# Side-chain changes in a nanobody against a Roadblock/LAMTOR2 domain

The surface covered by this binder has two neighbouring parts: a helix face rich in acidic residues, and a stretch of strand and loop bearing several hydrophobic side chains. It belongs to a Roadblock/LAMTOR2 domain-containing protein from Methanobacteriaceae, and the binder is a nanobody of 120 residues.

Target sequence: MRPISEQICEVLEDMQERADIKESYVIRKDGLIFTSSNPHVKNQRIAAMSASLLEIGKKTLEDVGNDDLKRLLITGDKIQIIIMGFSSVALVCSMNSNTNTGMVFLRMKKAVEEIYDIMREAYGSDAI

Starting nanobody: QLQLVESGGGLVQPGGSLRLSCEASGFTFSRAQMAWYRQAPGKQRELVAFISNGGDTKYADSVKGRFTISRDNAKNTVYLQMNSLRPEDTAIYYCAKVYWSEENGVSAYWGKGTPVTVSS

A model of the two together, with the target as the first chain:
Amino acid sequence: MRPISEQICEVLEDMQERADIKESYVIRKDGLIFTSSNPHVKNQRIAAMSASLLEIGKKTLEDVGNDDLKRLLITGDKIQIIIMGFSSVALVCSMNSNTNTGMVFLRMKKAVEEIYDIMREAYGSDAI
Amino acid sequence: QLQLVESGGGLVQPGGSLRLSCEASGFTFSRAQMAWYRQAPGKQRELVAFISNGGDTKYADSVKGRFTISRDNAKNTVYLQMNSLRPEDTAIYYCAKVYWSEENGVSAYWGKGTPVTVSS
């Protein structure tokens, strides 16, 4: 039987190729890395920072307009990071600043749906 | 179906060279991170060389300067060029697709392995 982490890693790899994404991570909203295509993710810092940013963004939209957070985009001169929360996890993608973010949004949305289905099939609807 | 097939192993004299190949299928190879591991009789499997999807490499200290990992994304193939072979390099060599999981940390899908024997 194939571990769900292996299945999710394949989704991440395909998404990365189709959207020219450099690295991607599925993180738990408590700030731990669930799965990544990068095997050397010893430093949980990106996961912890991403989880904190999601919580701040969520609270901001709730306070300002009673609205739900769809995603975060962090843009620097050299790199961009996009974070999408779904269920109990989030998808974090890093890429060069010149990468087409429209394509990245599309591919991340598709990947989120696939990852959600994998997790739901393995754990059941109640667990996620 | 995810598959890794190693080839190129064999018997070689000390000081000789071998080139191992690993053909991959069933996943997006260009974005996968790949490694060679080896397991000598009675020992645990150990990392030999790693190559990232972007071509960055790392090597075990015992093989630095002698072994070179490379990849050809057009052929879905990872190579290990082994020069200046020593008897202690005798092992079964495994190609691996490596990733991170919560359960195991550094995780791998393994090939079946190709044996290398360095002996007079």

Numbering is sequential along each chain and follows no antibody scheme. All structures and outcomes are computed, and none is confirmed by experiment. Each candidate carries one or two changes to the incumbent, the best design so far.

## 1. E102L

Binder E102, in CDR3, lies against target R28 and F34, forming a salt bridge with the former and a backbone hydrogen bond with the latter. With E102L, the candidate is likely a better binder than the starting design, and it becomes the incumbent. Leucine gives up the salt bridge, keeps the other contacts and adds target L32. Hydrophobic packing appears to be worth more here than charge pairing.

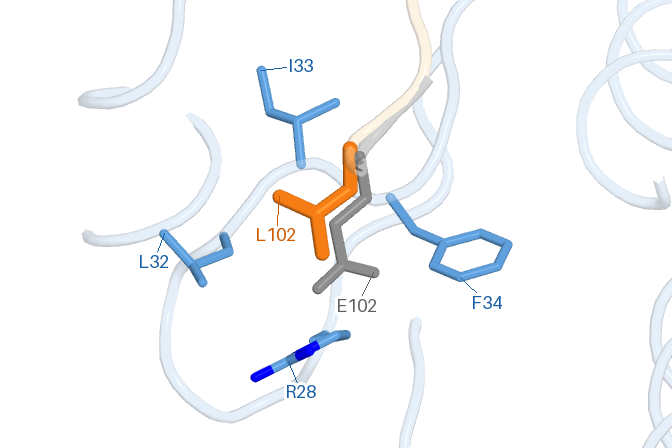
E102L beside target R28, L32, I33 and F34, with the old side chain gray, the new one orange and target residues blue. The close-ups each come from a single predicted structure, whose polar contacts are dashed; only those that persist from model to model count as bonds in the text.

## 2. V98F and L102M

In CDR3, V98 rests on target P39, while L102 meets target R28, L32 and F34. For this candidate, predicted affinity falls far below the incumbent's. It cannot be placed reliably on the target, so its contacts are unknown. Phenylalanine may be too bulky at position 98, but the two effects cannot be separated.

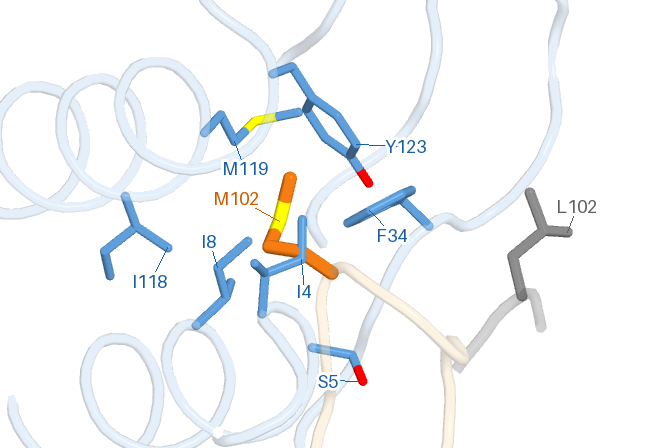
L102M, laid onto the incumbent's pose, near target I4, S5, I8, F34, I118, M119 and Y123.

## 3. A32L and V98P

A32, in CDR1, only grazes target E13, and binder V98 contacts target P39. The computed verdict is a severely impaired binder. Both new residues keep those contacts, but CDR1 shifts: binder F27 gains target E10 and D14, binder T28 and R31 lose target E13, and a hydrogen bond to target E17 passes from binder S30 to T28. Leucine may crowd CDR1, or proline may strain the CDR3 backbone.

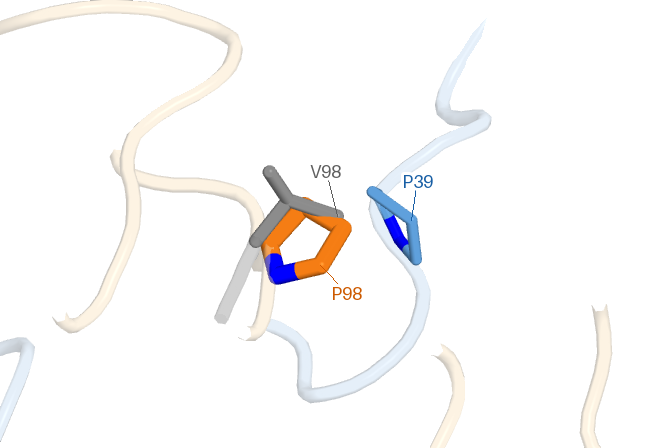
V98P beside target P39.

## 4. R31M

R31, in CDR1, lies along target E13, Q16 and E17, with salt bridges to E17 and D20 and a hydrogen bond to the I21 backbone. The R31M candidate is predicted to be a better binder than the incumbent and replaces it. Methionine retains the packing without any of the polar bonds. Exposed salt bridges may scarcely repay the cost of shedding water, although the contacts alone do not explain the gain.

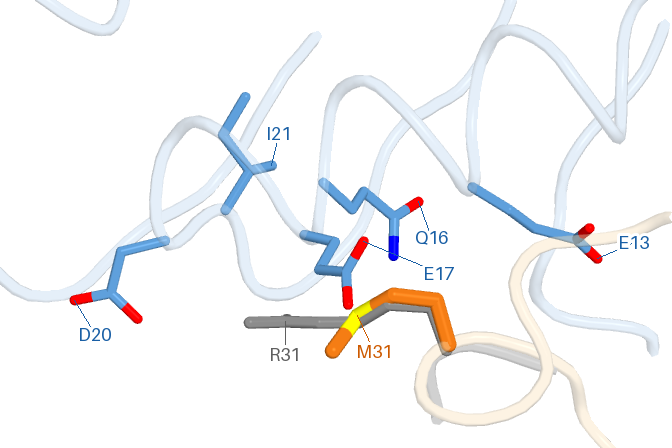
R31M among target E13, Q16, E17, D20 and I21.

## 5. M31P

Binder M31 covers target E13, Q16 and E17. Upon M31P, the complex is expected to form less readily. Proline misses Q16, binder L2 loses target E6, and binder T28 loses target E13, although binder N53 gains a hydrogen bond to the backbone of target K22. The short, rigid ring probably follows the helix less well than methionine does.

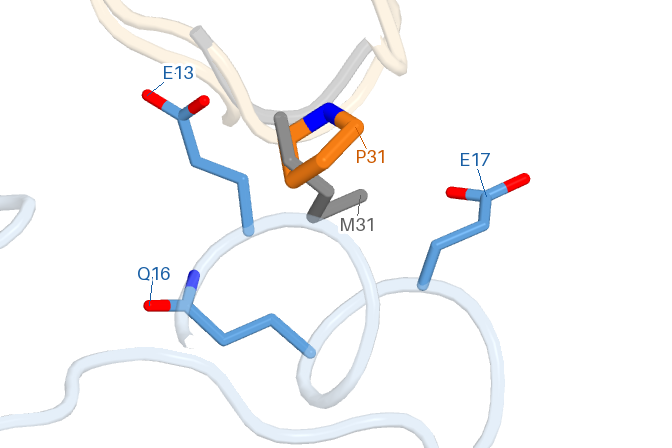
M31P against target E13, Q16 and E17.

## 6. F50H and W100T

F50, in CDR2, contacts target P39 and H40. W100, in CDR3, sits among target I33, S36, P39 and V41, its backbone hydrogen-bonded to that of S36. Together, F50H and W100T likely make a far poorer binder than the incumbent. Histidine keeps only H40. Threonine holds S36 and bonds to the backbone of target N38, but loses I33, P39 and V41. Reduced hydrophobic coverage, at either position or both, is the plausible cause.

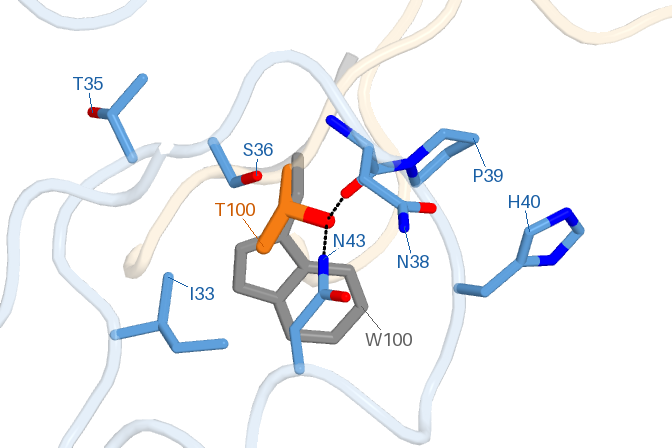
W100T among target I33, T35, S36, N38, P39, H40 and N43.

## 7. V106I

V106, late in CDR3, leans on target P39. With V106I, predicted affinity stays about level, and the incumbent is retained. Isoleucine meets the same proline and no new partner, which suggests that its extra carbon is tolerated but has little to cover.

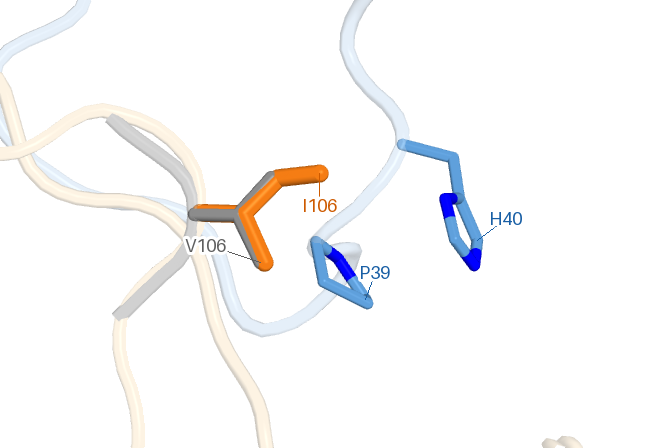
V106I near target P39 and H40.

## 8. F27L

F27, in CDR1, makes only glancing contact with target E10 and E13. The modelled verdict on F27L is a roughly equivalent binder, and phenylalanine stays. Leucine has no consistent contact with the target, and binder L2 loses target E6. The aromatic ring seems to contribute little to this interface.

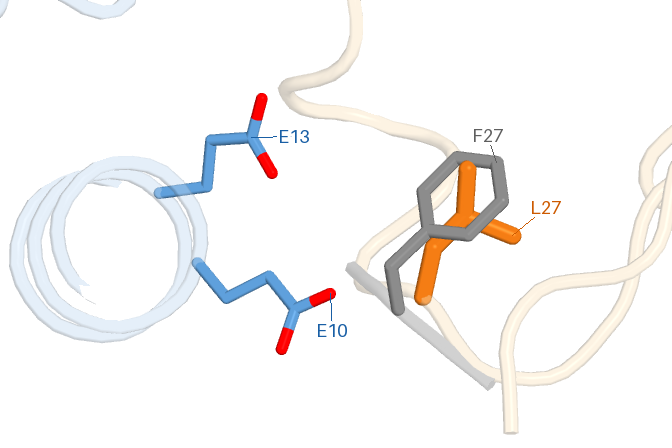
F27L near target E10 and E13.

## 9. V98L and W100Y

Binder V98 touches target P39, while binder W100 spans target I33, S36, P39 and V41. This candidate is predicted to bind better than the incumbent, and both changes are carried forward. Leucine still meets P39. Tyrosine preserves the tryptophan's contacts, adds packing and a backbone hydrogen bond with target T35, and hydrogen-bonds to target Q44. A ring with a polar tip plausibly suits this partly polar site, though leucine may share the credit.

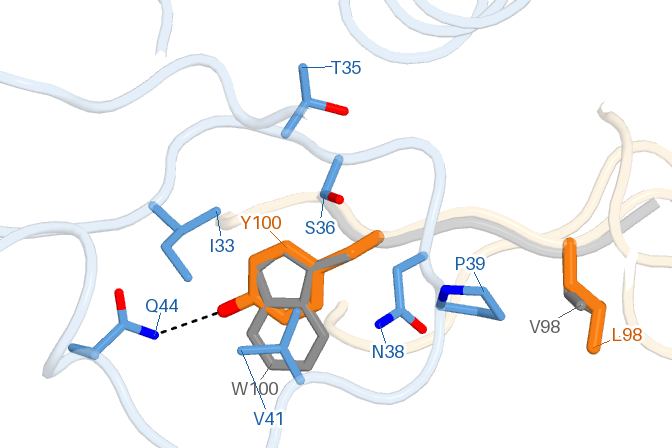
W100Y and V98L with target I33, T35, S36, N38, P39, V41 and Q44.

## 10. Y100S

Binder Y100 lies against target I33, T35, S36, P39 and V41 and reaches Q44. Upon Y100S, the complex is predicted to form far less readily. Serine keeps only P39, and even the backbone bonds disappear. Binder Y99 loses target S5 and binder L102 loses target L32, while new hydrogen bonds from binder Q33 and Y99 fail to compensate. The ring probably helps to seat the surrounding loop.

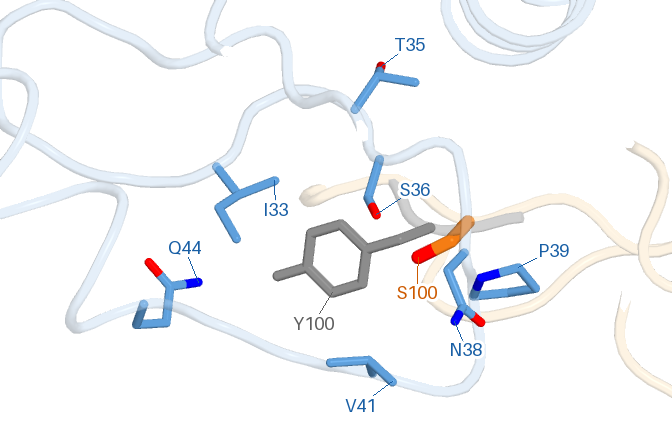
Y100S among target I33, T35, S36, N38, P39, V41 and Q44.

## 11. M31R and Y100W

These changes restore two starting residues, replacing binder M31 on target E13, Q16 and E17, and binder Y100 on the target's strand and loop. The result is likely a poorer binder than the incumbent. Arginine recovers its salt bridges to target E17 and D20, while tryptophan loses target T35 and Q44. This agrees with candidates 4 and 9, without showing how the cost is divided.

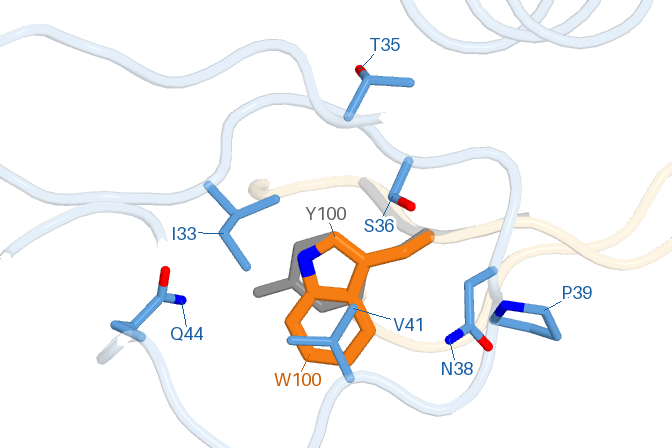
Y100W beside target I33, T35, S36, N38, P39, V41 and Q44.

## 12. F50H and K97N

Binder F50 now touches target H40, and K97, at the base of CDR3, forms a salt bridge with target E13. For this pair, computed affinity drops steeply. No dependable binding geometry emerges. Losing a positive charge beside the acidic helix is one possible cause, but F50H also features in candidate 6 and may be harmful itself.

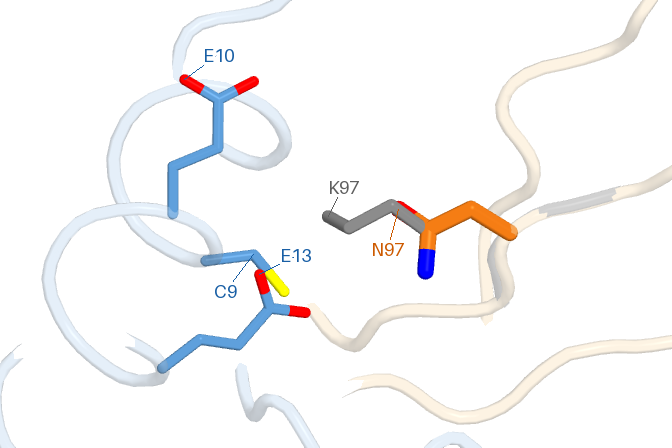
K97N, superposed on the incumbent's pose, near target C9, E10 and E13.

## 13. L98Y

Binder L98 rests against target P39. The predicted verdict on L98Y is a greatly impaired binder. Tyrosine still touches P39, so the contacts do not explain the loss. A site with room for valine or leucine but not for an aromatic ring would fit both this result and candidate 2.

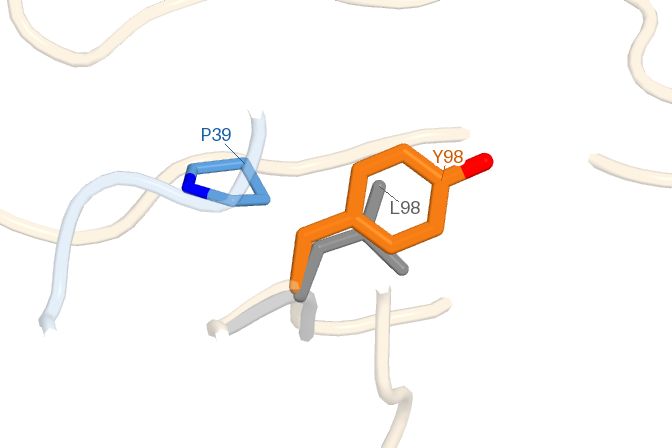
L98Y beside target P39.

## 14. M31N

Binder M31 stretches across target E13, Q16 and E17. The M31N candidate is modelled as a worse binder than the incumbent. Asparagine touches E13 and Q16 and hydrogen-bonds to E17, while binder Y100 loses its packing against target S36. Taken with arginine and proline, this suggests that the position prefers a flexible nonpolar chain, which can lie along the carbon stems of the target's polar side chains.

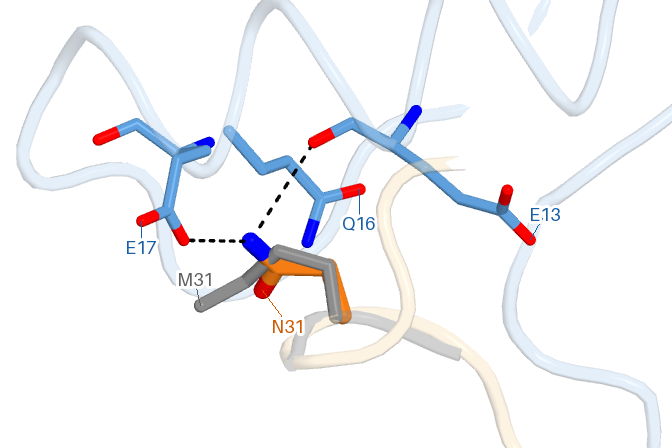
M31N against target E13, Q16 and E17.

## 15. K97F and S101L

Binder K97 pairs with target E13, whereas S101, also in CDR3, merely brushes target S5, F34 and T35. Upon K97F and S101L, the complex is expected to form much less readily. The candidate's position on the target is uncertain. Phenylalanine cannot supply the salt bridge, and leucine may crowd the target strand, so either change could be responsible.

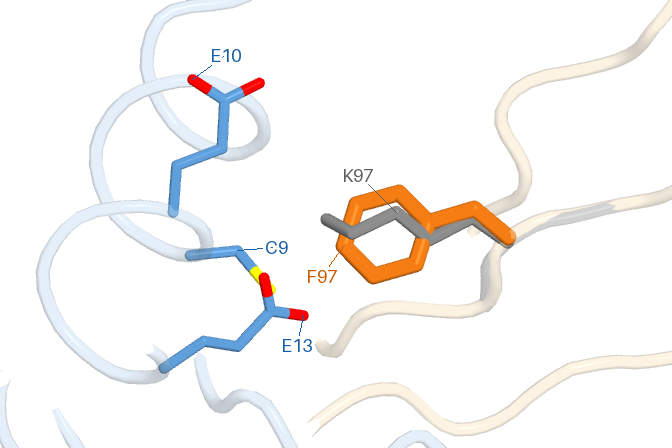
K97F, laid onto the incumbent's pose, near target C9, E10 and E13.

## 16. Y99S

Y99, in CDR3, covers S5, E6 and C9 near the start of the target helix. Y99S likely gives a far poorer binder than the incumbent. The prediction settles on no trustworthy pose, so new contacts cannot be assigned. Because the change is made alone, it points to this tyrosine as an anchor whose broad surface serine cannot replace.

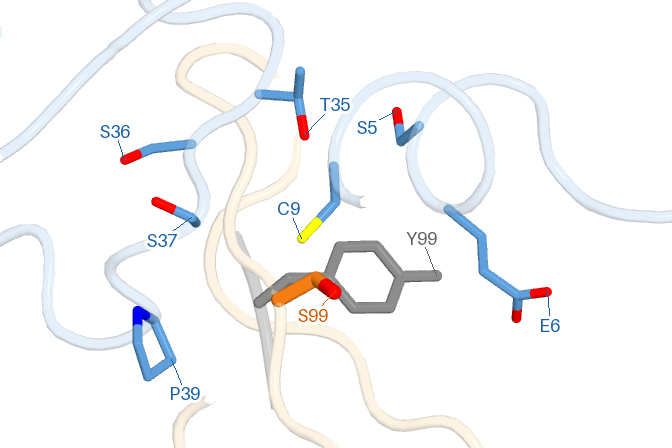
Y99S, superposed on the incumbent's pose, with target S5, E6, C9, T35, S36, S37 and P39.

## 17. Y100V

Binder Y100 combines packing around target I33, P39 and V41 with hydrogen bonds to T35, S36 and Q44. With Y100V, predicted affinity falls sharply. Valine keeps both backbone bonds and still touches I33, S36 and P39, and binder F50 regains P39. However, packing against T35 and V41 is lost, along with the Q44 bond. Hydrophobic character apparently does not suffice without the reach of a ring.

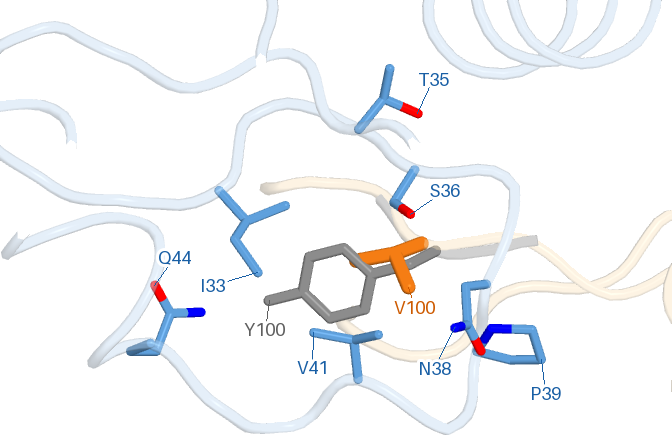
Y100V among target I33, T35, S36, N38, P39, V41 and Q44.

## 18. T28K

T28, in CDR1, sits against target E13 and E17. The computed verdict on T28K is an impaired binder. Lysine forms salt bridges with target D14 and E17 but approaches the positive charge of target R18, and binder Y100 loses its contacts with target T35. Repulsion, or the disturbance in CDR3, may outweigh the new charge pairs.

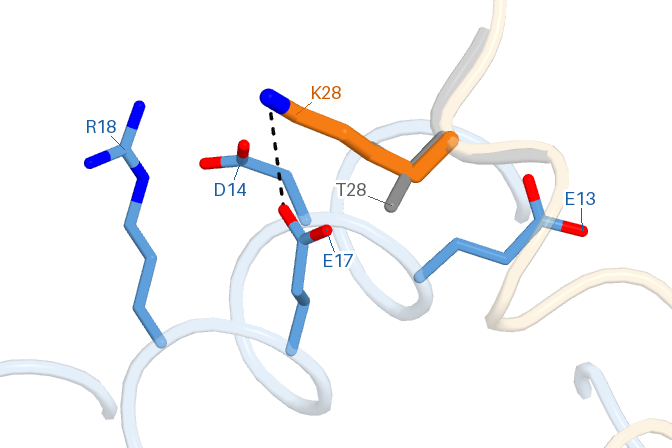
T28K near target E13, D14, E17 and R18.

## The resulting design and what the target favors

The best design overall is candidate 9, which carries R31M, V98L, W100Y and E102L. It is predicted to bind far better than the starting nanobody, and its interface is modelled with confidence.

Final sequence: QLQLVESGGGLVQPGGSLRLSCEASGFTFSMAQMAWYRQAPGKQRELVAFISNGGDTKYADSVKGRFTISRDNAKNTVYLQMNSLRPEDTAIYYCAKLYYSLENGVSAYWGKGTPVTVSS

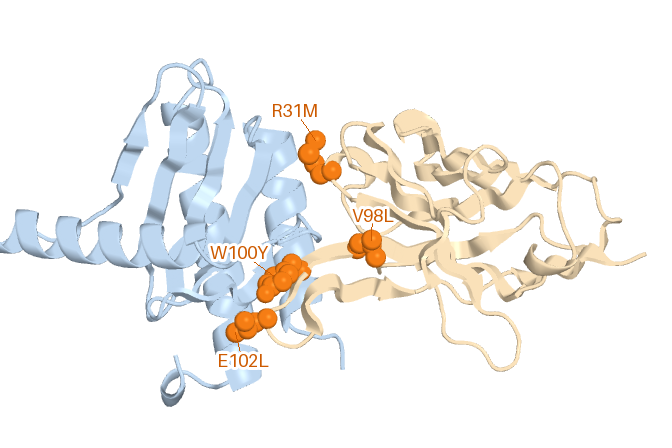
The whole final complex, with the target pale blue, the binder pale orange and the side chains that differ from the start as orange spheres.

The predictions favor an interface carried by CDR3, with aromatic residues at binder positions 99 and 100. Y99 covers the target helix, while Y100 spans the strand and loop and bonds to target Q44. Tryptophan is workable at 100, but serine at either position, or valine at 100, is very costly. Beside these anchors, binder position 102 favors leucine over glutamate against target L32 and F34, and position 98 suits a modest aliphatic residue on target P39. Binder K97, paired with target E13, and binder F50 are prudent to keep, although the evidence comes only from double changes.

In CDR1, the predictions favor methionine at 31 over arginine, asparagine or proline, and threonine at 28 over lysine. Binder positions 27 and 106 tolerate the conservative changes tried. The things to avoid are small residues at the aromatic anchors, an aromatic ring at 98, and charges added simply because the target helix is acidic: at binder positions 28, 31 and 102, the side chain that makes salt bridges has the lower predicted affinity.